# Side-chain replacements in a minibinder against *Porphyromonas gingivalis* dUTPase

The target was deoxyuridine 5'-triphosphate nucleotidohydrolase (dUTPase) from *Porphyromonas gingivalis*.

Target sequence: MKIKIINRSHHPLPTYATSASAGMDLRASIEEPITLLPLERRLIPTGLFIELPVGYEAQIRPRSGLALRHGITLVNSPGTIDADYRGEIGIIMINLSNTPFTIADGERICQLVIARHEQAEWVLTDELADTERGAGGFGHTGKE

Starting minibinder: QKYEVYFDLDDEEERKELQEAAEEYRKAKENGEEPVDVDRFIFIDANGEKYTYDELYKKYFENQ

Predicted structure:
Amino acid sequence: MKIKIINRSHHPLPTYATSASAGMDLRASIEEPITLLPLERRLIPTGLFIELPVGYEAQIRPRSGLALRHGITLVNSPGTIDADYRGEIGIIMINLSNTPFTIADGERICQLVIARHEQAEWVLTDELADTERGAGGFGHTGKE
Amino acid sequence: QKYEVYFDLDDEEERKELQEAAEEYRKAKENGEEPVDVDRFIFIDANGEKYTYDELYKKYFENQ
């Protein structure tokens, strides 16, 4: 699908690695390297702005390699980009390791995933259909 | 609460990166270094299945 994008960074637009890829890596767009001390969190700009079609969201996901190698993950903001958001895509990163981690300009810091979504319309009811799981986490229904 | 981290081993670049990270983690432990505390993370595959690091490693990397 086609999505409008403004790129105010000096880096190329994100691309899918393969035709089967669900996400695209986003790059940091920063003037100087940023060092995250243990437990420190920082907003990392991408220089990217997108216009999603109605009915779609963008999800920001941490890269598993950064988590395993460096203890780097994301704070949930923005974890979801709604179709009416027009601001810069900014990534709040956190260092969960006991060593400093330095983010360089152009470094791939997260994945962007475009996903279709639905909005719920509630139907108020007094009963729900039974399932094998039922209320699940507290036991089973019992059969005798 | 564990931090959720996604992975997709059908993505060859991501598979390679995660395999290299797993090998670095093993080498760090063998050398008495202090690797990242992997117990802080829960790993989620493309189907939404959740793995501890030990489960992920055992299923996908230990006998490769």

Every structure described here, and every gain, loss or absence of change in binding, was computed rather than measured.

## 1. Tyr6Trp and Leu56Phe

Think of Tyr6Trp with Leu56Phe as a large predicted upgrade to binding. On the binder's first strand, Tyr6 had rested against target Arg61, whereas the broader tryptophan ring also reached Pro62 and Pro78. Binder position 56, in the second helix, made no steady contact with either side chain, and binder Arg40 lost a hydrogen bond to the backbone of target Leu96. The added ring surface was a plausible cause, although the replacements were not separated. This variant became the template, the design on which further replacements were made.

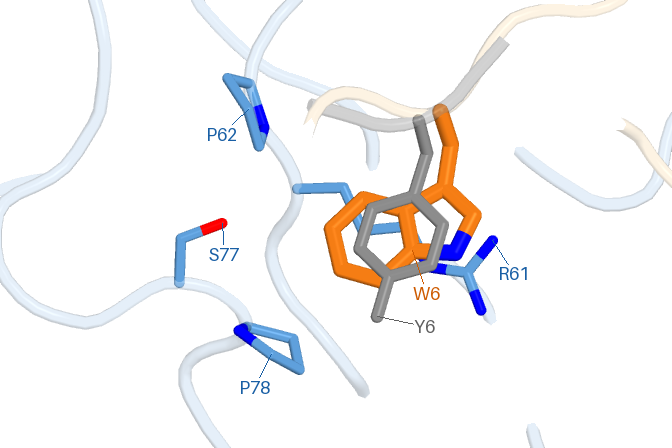
Tyr6Trp beside target Arg61, Pro62, Ser77 and Pro78, with the old side chain gray, the new one orange and target residues blue. Each close-up shows one of several predicted models, with close polar atoms joined by dashes; only those that persist from model to model count as bonds in the text.

## 2. Pro35Tyr and Phe56Met

The Pro35Tyr/Phe56Met variant was predicted to bind about as strongly as the template. In a binder loop, Tyr35 kept proline's main-chain hydrogen bond with target Asn98 and added contact with Arg69, while Met56 stayed clear of the target. Binder Val36 exchanged target His70 for Ser97, and binder Phe41 left target Gly71. These shifts brought no net benefit, and the template was kept.

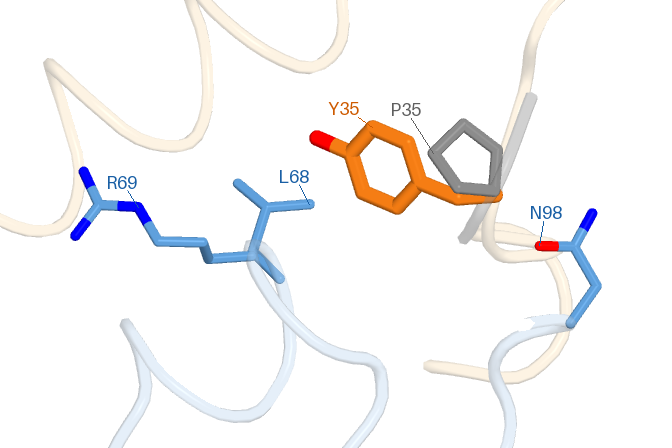
Pro35Tyr with target Leu68, Arg69 and Asn98.

## 3. Glu4Leu

With Glu4Leu, binding would probably be improved. On the binder's first strand, Glu4 had only grazed target Pro62, Ser77 and Pro78, whereas Leu4 formed a backbone hydrogen bond to Ser77. Leucine's side chain cannot make such a bond, so it may have helped by letting the strand settle without a charged group beside the prolines. Leu4 joined the template.

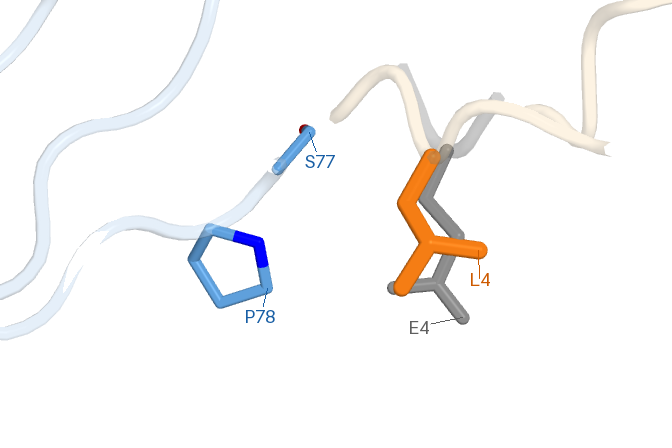
Glu4Leu with target Ser77 and Pro78.

## 4. Leu18Met and Ala21Trp

Set against the template, the Leu18Met/Ala21Trp variant was a far weaker predicted binder. In the binder's first helix, Leu18 had lain against target Ser64 and Leu68, and Ala21 against Leu68 and Arg69. The variant could not be placed reliably on the target. A tryptophan may have been too bulky for the space alanine occupied, and neither replacement was retained.

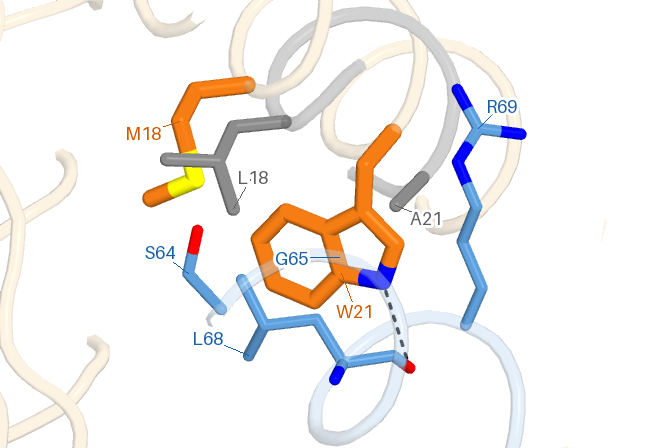
Ala21Trp and Leu18Met with target Ser64, Gly65, Leu68 and Arg69.

## 5. Leu18Arg, Ala22Phe and Glu24Asp

In the Leu18Arg/Ala22Phe/Glu24Asp variant, predicted recognition of the target was much poorer. No dependable complex emerged, leaving only the old contacts as a guide. Binder Leu18 had covered target Leu68, binder Ala22 had skimmed it, and binder Glu24 had formed a salt bridge with target Arg69. A charge beside the leucine, added bulk or a shorter acid could each have hurt. The template stood.

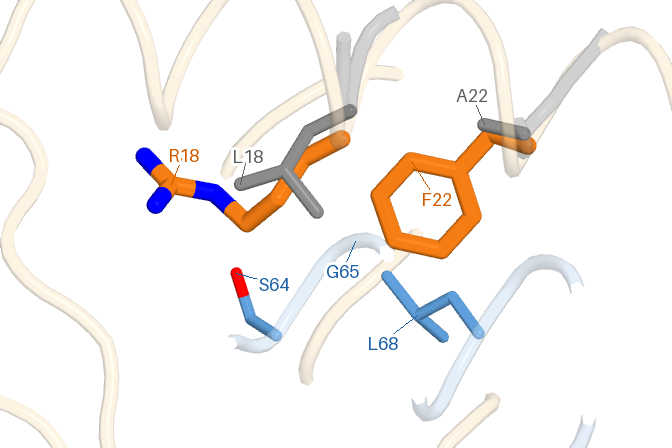
Leu18Arg and Ala22Phe with target Ser64, Gly65 and Leu68.

## 6. Tyr3Leu and Val5Leu

Think of Tyr3Leu with Val5Leu as a large downgrade to modelled binding. Binder Tyr3 had lain against target Thr73 and Leu96, which Leu3 scarcely reached. Binder Leu5 added target Pro62 to valine's partners, Ser64 and Ala67. Elsewhere, binder Leu4 lost its bond to Ser77, Trp6 left Pro62 and Leu18 left Leu68. The first strand seemed to have been unseated, and the variant was dropped.

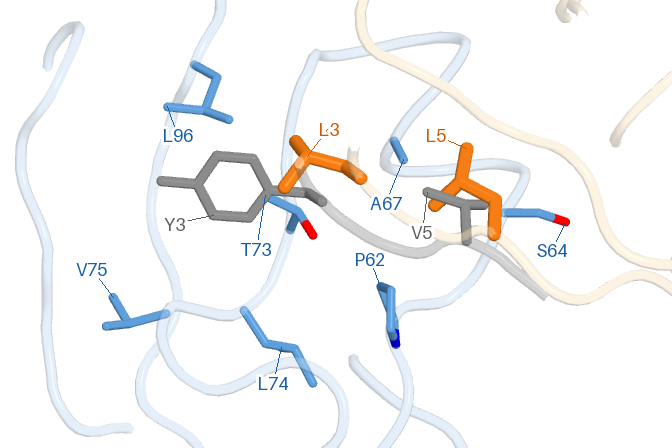
Val5Leu and Tyr3Leu with target Pro62, Ser64, Ala67, Thr73 and Leu96.

## 7. Glu17Pro, Leu18Phe and Ala21Met

The Glu17Pro/Leu18Phe/Ala21Met variant was expected to bind far less strongly than the template. Binder Glu17 had paired with target Arg63 and lain against Gly65. Proline removed that charge and tends to disrupt helices, while the other replacements enlarged side chains facing target Leu68. The variant's position on the target was uncertain, and it was set aside.

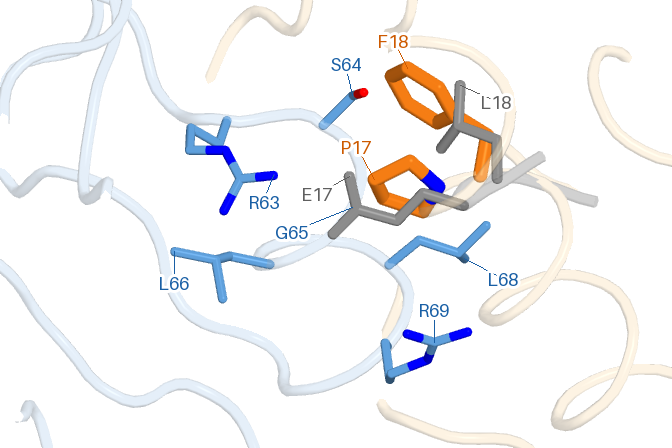
Glu17Pro and Leu18Phe, laid onto the template's pose, with target Arg63, Ser64, Gly65, Leu68 and Arg69.

## 8. Ala21Glu and Arg40Gln

With Ala21Glu and Arg40Gln, binding would probably be severely compromised. Arg40, on the binder's second strand, had only brushed target Leu39 and Leu96, making binder position 21 the likelier source of trouble. A glutamate there might have attracted target Arg69, but it also brought bulk and charge beside Leu68. No trustworthy arrangement was found, and the template was unchanged.

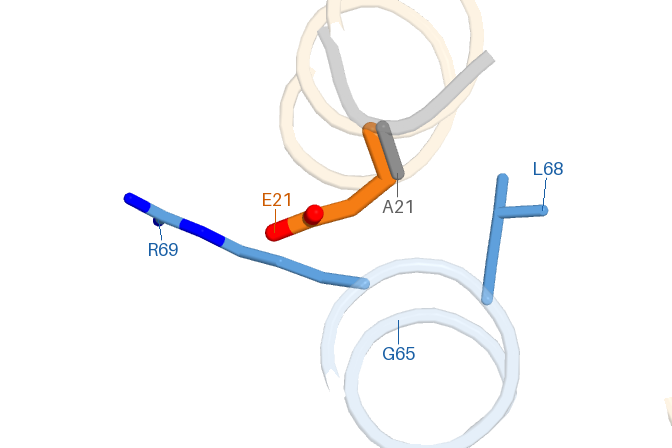
Ala21Glu with target Gly65, Leu68 and Arg69.

## 9. Trp6Tyr and Glu14Gln

Set against the template, the Trp6Tyr/Glu14Gln variant was a weaker binder in the prediction. Binder Trp6 had spanned target Arg61, Pro62, Ser77 and Pro78, but tyrosine held only Arg61. Binder Gln14 preserved glutamate's hydrogen bond to target Ser64, while binder Glu13 came near the like-charged target Asp25. The lost ring contact agreed with variant 1 in pointing to tryptophan's value, and the template was retained.

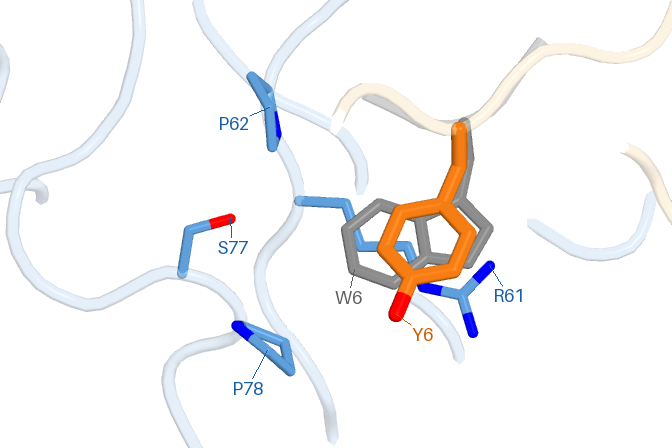
Trp6Tyr with target Arg61, Pro62, Ser77 and Pro78.

## 10. Pro35Tyr, Phe43His and Phe56Thr

In the Pro35Tyr/Phe43His/Phe56Thr variant, computed recognition was far poorer. Binder Pro35 had made only slight contact with target Ser97 and Asn98, as had both phenylalanines with target Leu68, so lost contacts hardly explained the absence of a credible complex. Since Tyr35 was tolerated in variant 2, the more polar residues at 43 and 56 may have weakened the binder's own core. None was kept.

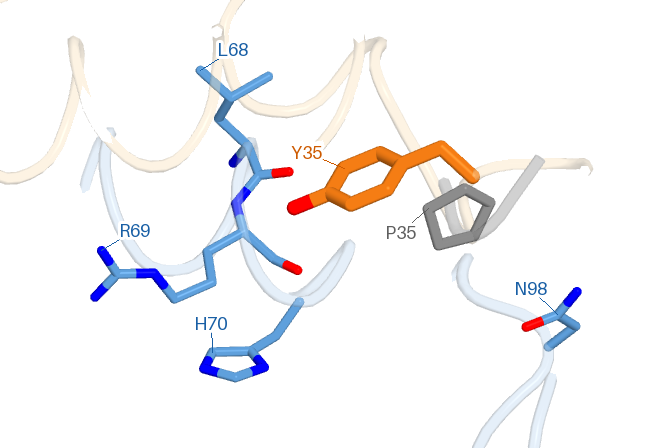
Pro35Tyr, laid onto the template's pose, with target Leu68, Arg69, His70 and Asn98.

## 11. Leu18Tyr, Ala21Leu and Phe41Tyr

Think of Leu18Tyr, Ala21Leu and Phe41Tyr together as a steep predicted downgrade. Phe41, on the binder's second strand, had nestled among target Ala67, Gly71, Thr73 and Leu96. Tyrosine added a hydroxyl to this largely nonpolar site, while the helix replacements may have crowded target Leu68. The variant found no well-defined placement and was discarded.

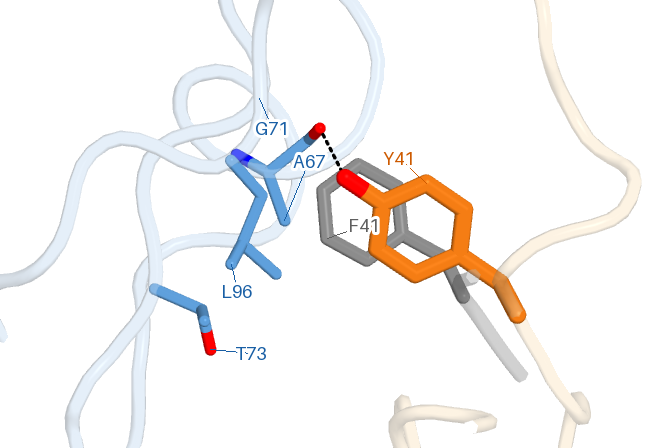
Phe41Tyr with target Ala67, Gly71, Thr73 and Leu96.

## 12. Val5Ser

The Val5Ser variant was predicted to bind less strongly than the template. Binder Ser5 stayed against target Ser64 and hydrogen-bonded to it, but gave up valine's contact with Ala67. Binder Trp6 gained backbone hydrogen bonds with target Pro62 and Ser64 yet left Pro78, and binder Leu4 and Glu14 lost their bonds to Ser77 and Ser64, respectively. The new polar contacts apparently did not repay the lost nonpolar fit and older bonds. Val5 stayed.

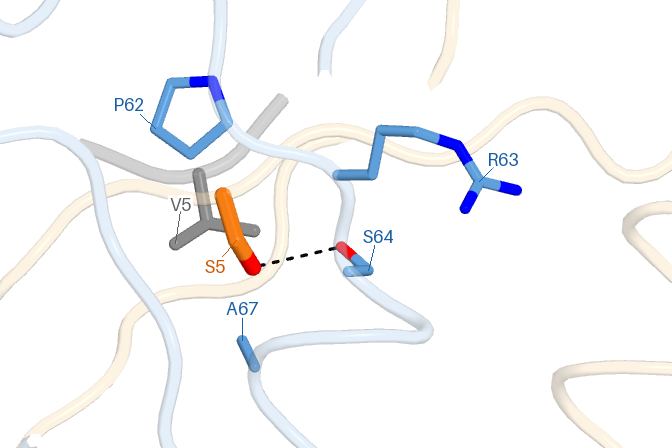
Val5Ser with target Pro62, Arg63, Ser64 and Ala67.

## 13. Glu13Ser and Glu20Arg

With Glu13Ser and Glu20Arg, binding would probably be compromised. These glutamates of the binder's first helix had formed salt bridges with target Arg108 and Arg69, respectively. Ser13 made no lasting contact, Arg20 set a positive charge beside Arg69, and binder Leu18 slipped off target Leu68. Poorer charge complementarity was the likely explanation, and both glutamates remained in the template.

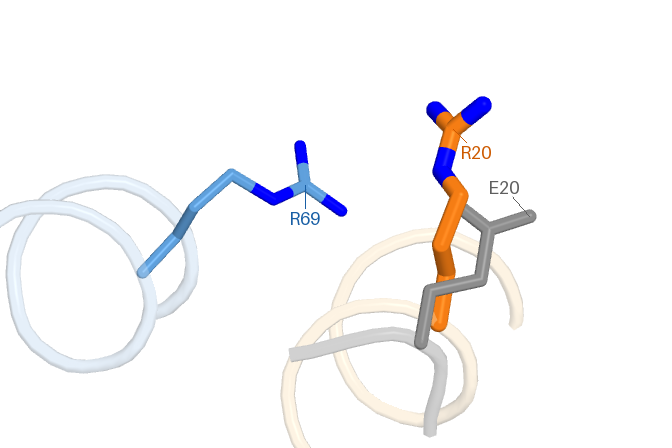
Glu20Arg with target Arg69.

## 14. Phe56Met

Set against the template, the Phe56Met variant was a roughly equivalent predicted binder. Binder Phe56 had only skimmed target Leu68, and methionine made no steady contact. Binder Glu24 lay less closely against target Arg69 but kept its salt bridge. As in variant 2, a flexible hydrophobic residue seemed adequate here, though the template kept Phe56.

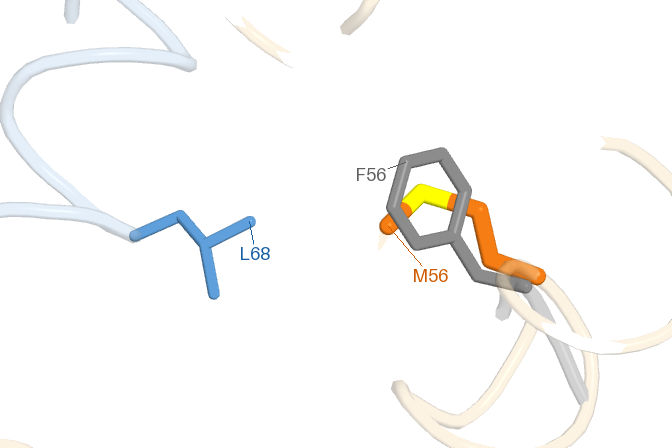
Phe56Met with target Leu68.

## 15. Phe56Ile

In the Phe56Ile variant, modelled recognition was much poorer. Binder Ile56 lost only the faint contact with target Leu68, as methionine had, so the contacts did not explain the difference. Isoleucine, like the threonine of variant 10, branches next to the backbone and may have fitted the binder's second helix badly. Phe56 was retained.

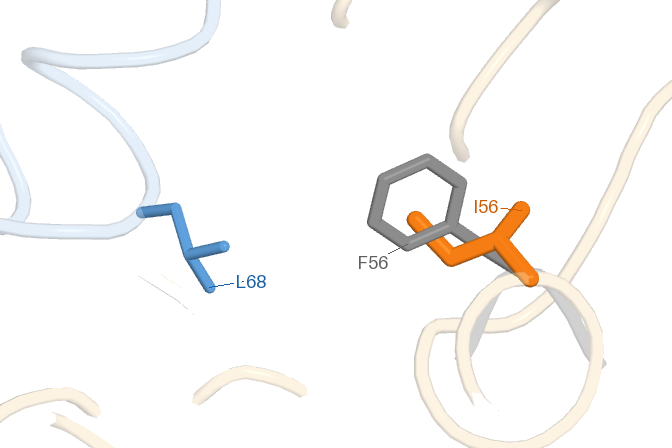
Phe56Ile with target Leu68.

## 16. Glu17Asp, Leu18Glu and Ala21Ile

Think of Glu17Asp, Leu18Glu and Ala21Ile as a major downgrade to expected binding. The binder's first helix now offered a shorter acid to target Arg63, and both a charge and a bulkier branched residue to target Leu68. Any of these could have spoiled the fit, but no reliable complex was available to show which. The template was kept.

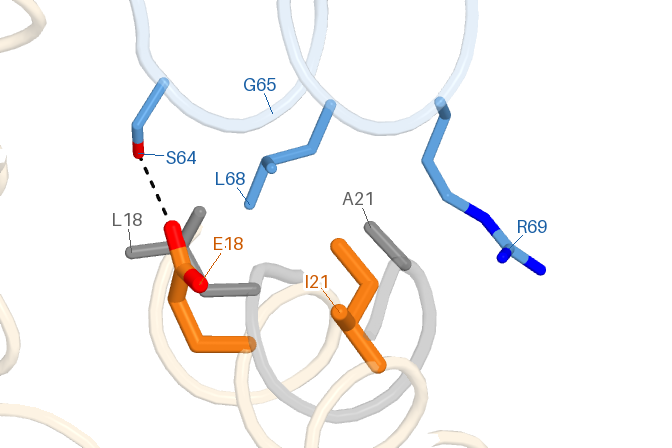
Leu18Glu and Ala21Ile with target Ser64, Gly65, Leu68 and Arg69.

## 17. Trp6Ser and Pro35Tyr

The Trp6Ser/Pro35Tyr variant was computed to bind far less strongly than the template. Its placement was unresolved, but a serine could hardly cover the target surface from Arg61 and Pro62 to Ser77 and Pro78. Given the earlier tolerance of binder Tyr35, losing the tryptophan was the more probable cause. Neither replacement was adopted.

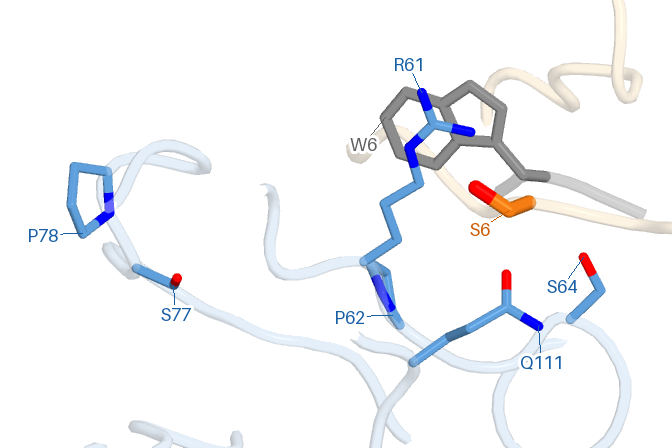
Trp6Ser with target Arg61, Pro62, Ser64, Ser77, Pro78 and Gln111.

## 18. Leu4Phe, Ala21Thr and Val36Asp

With Leu4Phe, Ala21Thr and Val36Asp, binding would probably be badly compromised. Binder Leu4 had bonded through its backbone to target Ser77, binder Ala21 had sat against target Leu68 and Arg69, and Val36 in the binder loop had touched target His70 and Gly71. Extra bulk at 4 or 21, or charge at 36, may have been responsible. The variant had no convincing bound form and was dropped.

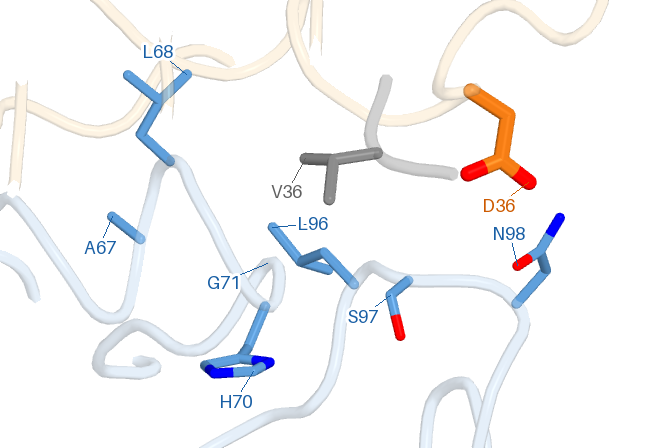
Val36Asp, laid onto the template's pose, with target His70, Gly71, Leu96, Ser97 and Asn98.

## 19. Val5Ile, Glu34Ala and Arg40Leu

Set against the template, the Val5Ile/Glu34Ala/Arg40Leu variant was a stronger predicted binder. Binder Ile5 kept target Ser64 and Ala67 and also reached Pro62, while binder Ala34 preserved the backbone hydrogen bond to target Asn98. Binder Leu40 settled against target Leu96, which arginine had only brushed, and binder Val36 gained Leu96 and Ser97 while leaving His70. Binder Phe41 left target Thr73, and binder Glu24 loosened against target Arg69 but kept the salt bridge. Better nonpolar coverage plausibly outweighed these losses, although no single replacement could be credited. All three entered the template.

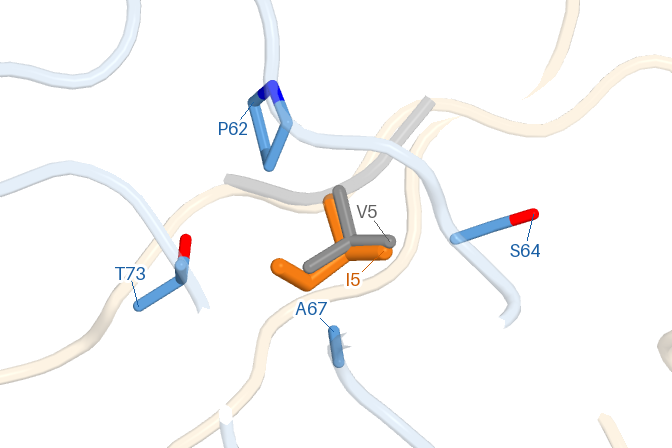
Val5Ile with target Pro62, Ser64, Ala67 and Thr73.

## What the target favored

Variant 19 was the best design overall, with a confidently modelled interface and far better predicted binding than the starting minibinder. It carried Glu4Leu, Val5Ile, Tyr6Trp, Glu34Ala, Arg40Leu and Leu56Phe.

Final sequence: QKYLIWFDLDDEEERKELQEAAEEYRKAKENGEAPVDVDLFIFIDANGEKYTYDEFYKKYFENQ

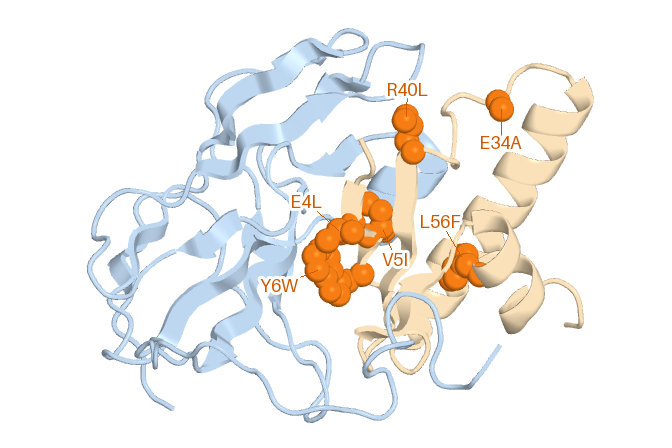
The final complex, with the target pale blue, the binder pale orange and side chains differing from the start as orange spheres.

On the binder's first strand, the predictions favored Tyr3 against target Thr73 and Leu96, Leu4 beside target Ser77, a branched hydrophobic residue at 5 against target Ser64 and Ala67, and the broad ring of Trp6 across target Arg61, Pro62 and Pro78. Binder Val36, Leu40 and Phe41 supplied a nonpolar cover for target Leu96.

In the first helix, they favored Leu18 and the small Ala21 against target Leu68, which binder Tyr53 also touched. Every variant altering 18 or 21 fared far worse, though always with other replacements present. Nearby, the favored arrangement paired binder Glu13 with target Arg108, Glu17 with Arg63, and Glu20 and Glu24 with Arg69, while Glu14 hydrogen-bonded to Ser64.

The predictions argued against shrinking binder position 6, making 5 polar, crowding target Leu68 or facing target Arg69 with a positive charge. At binder position 56, despite little contact with the target, they favored phenylalanine or methionine over isoleucine.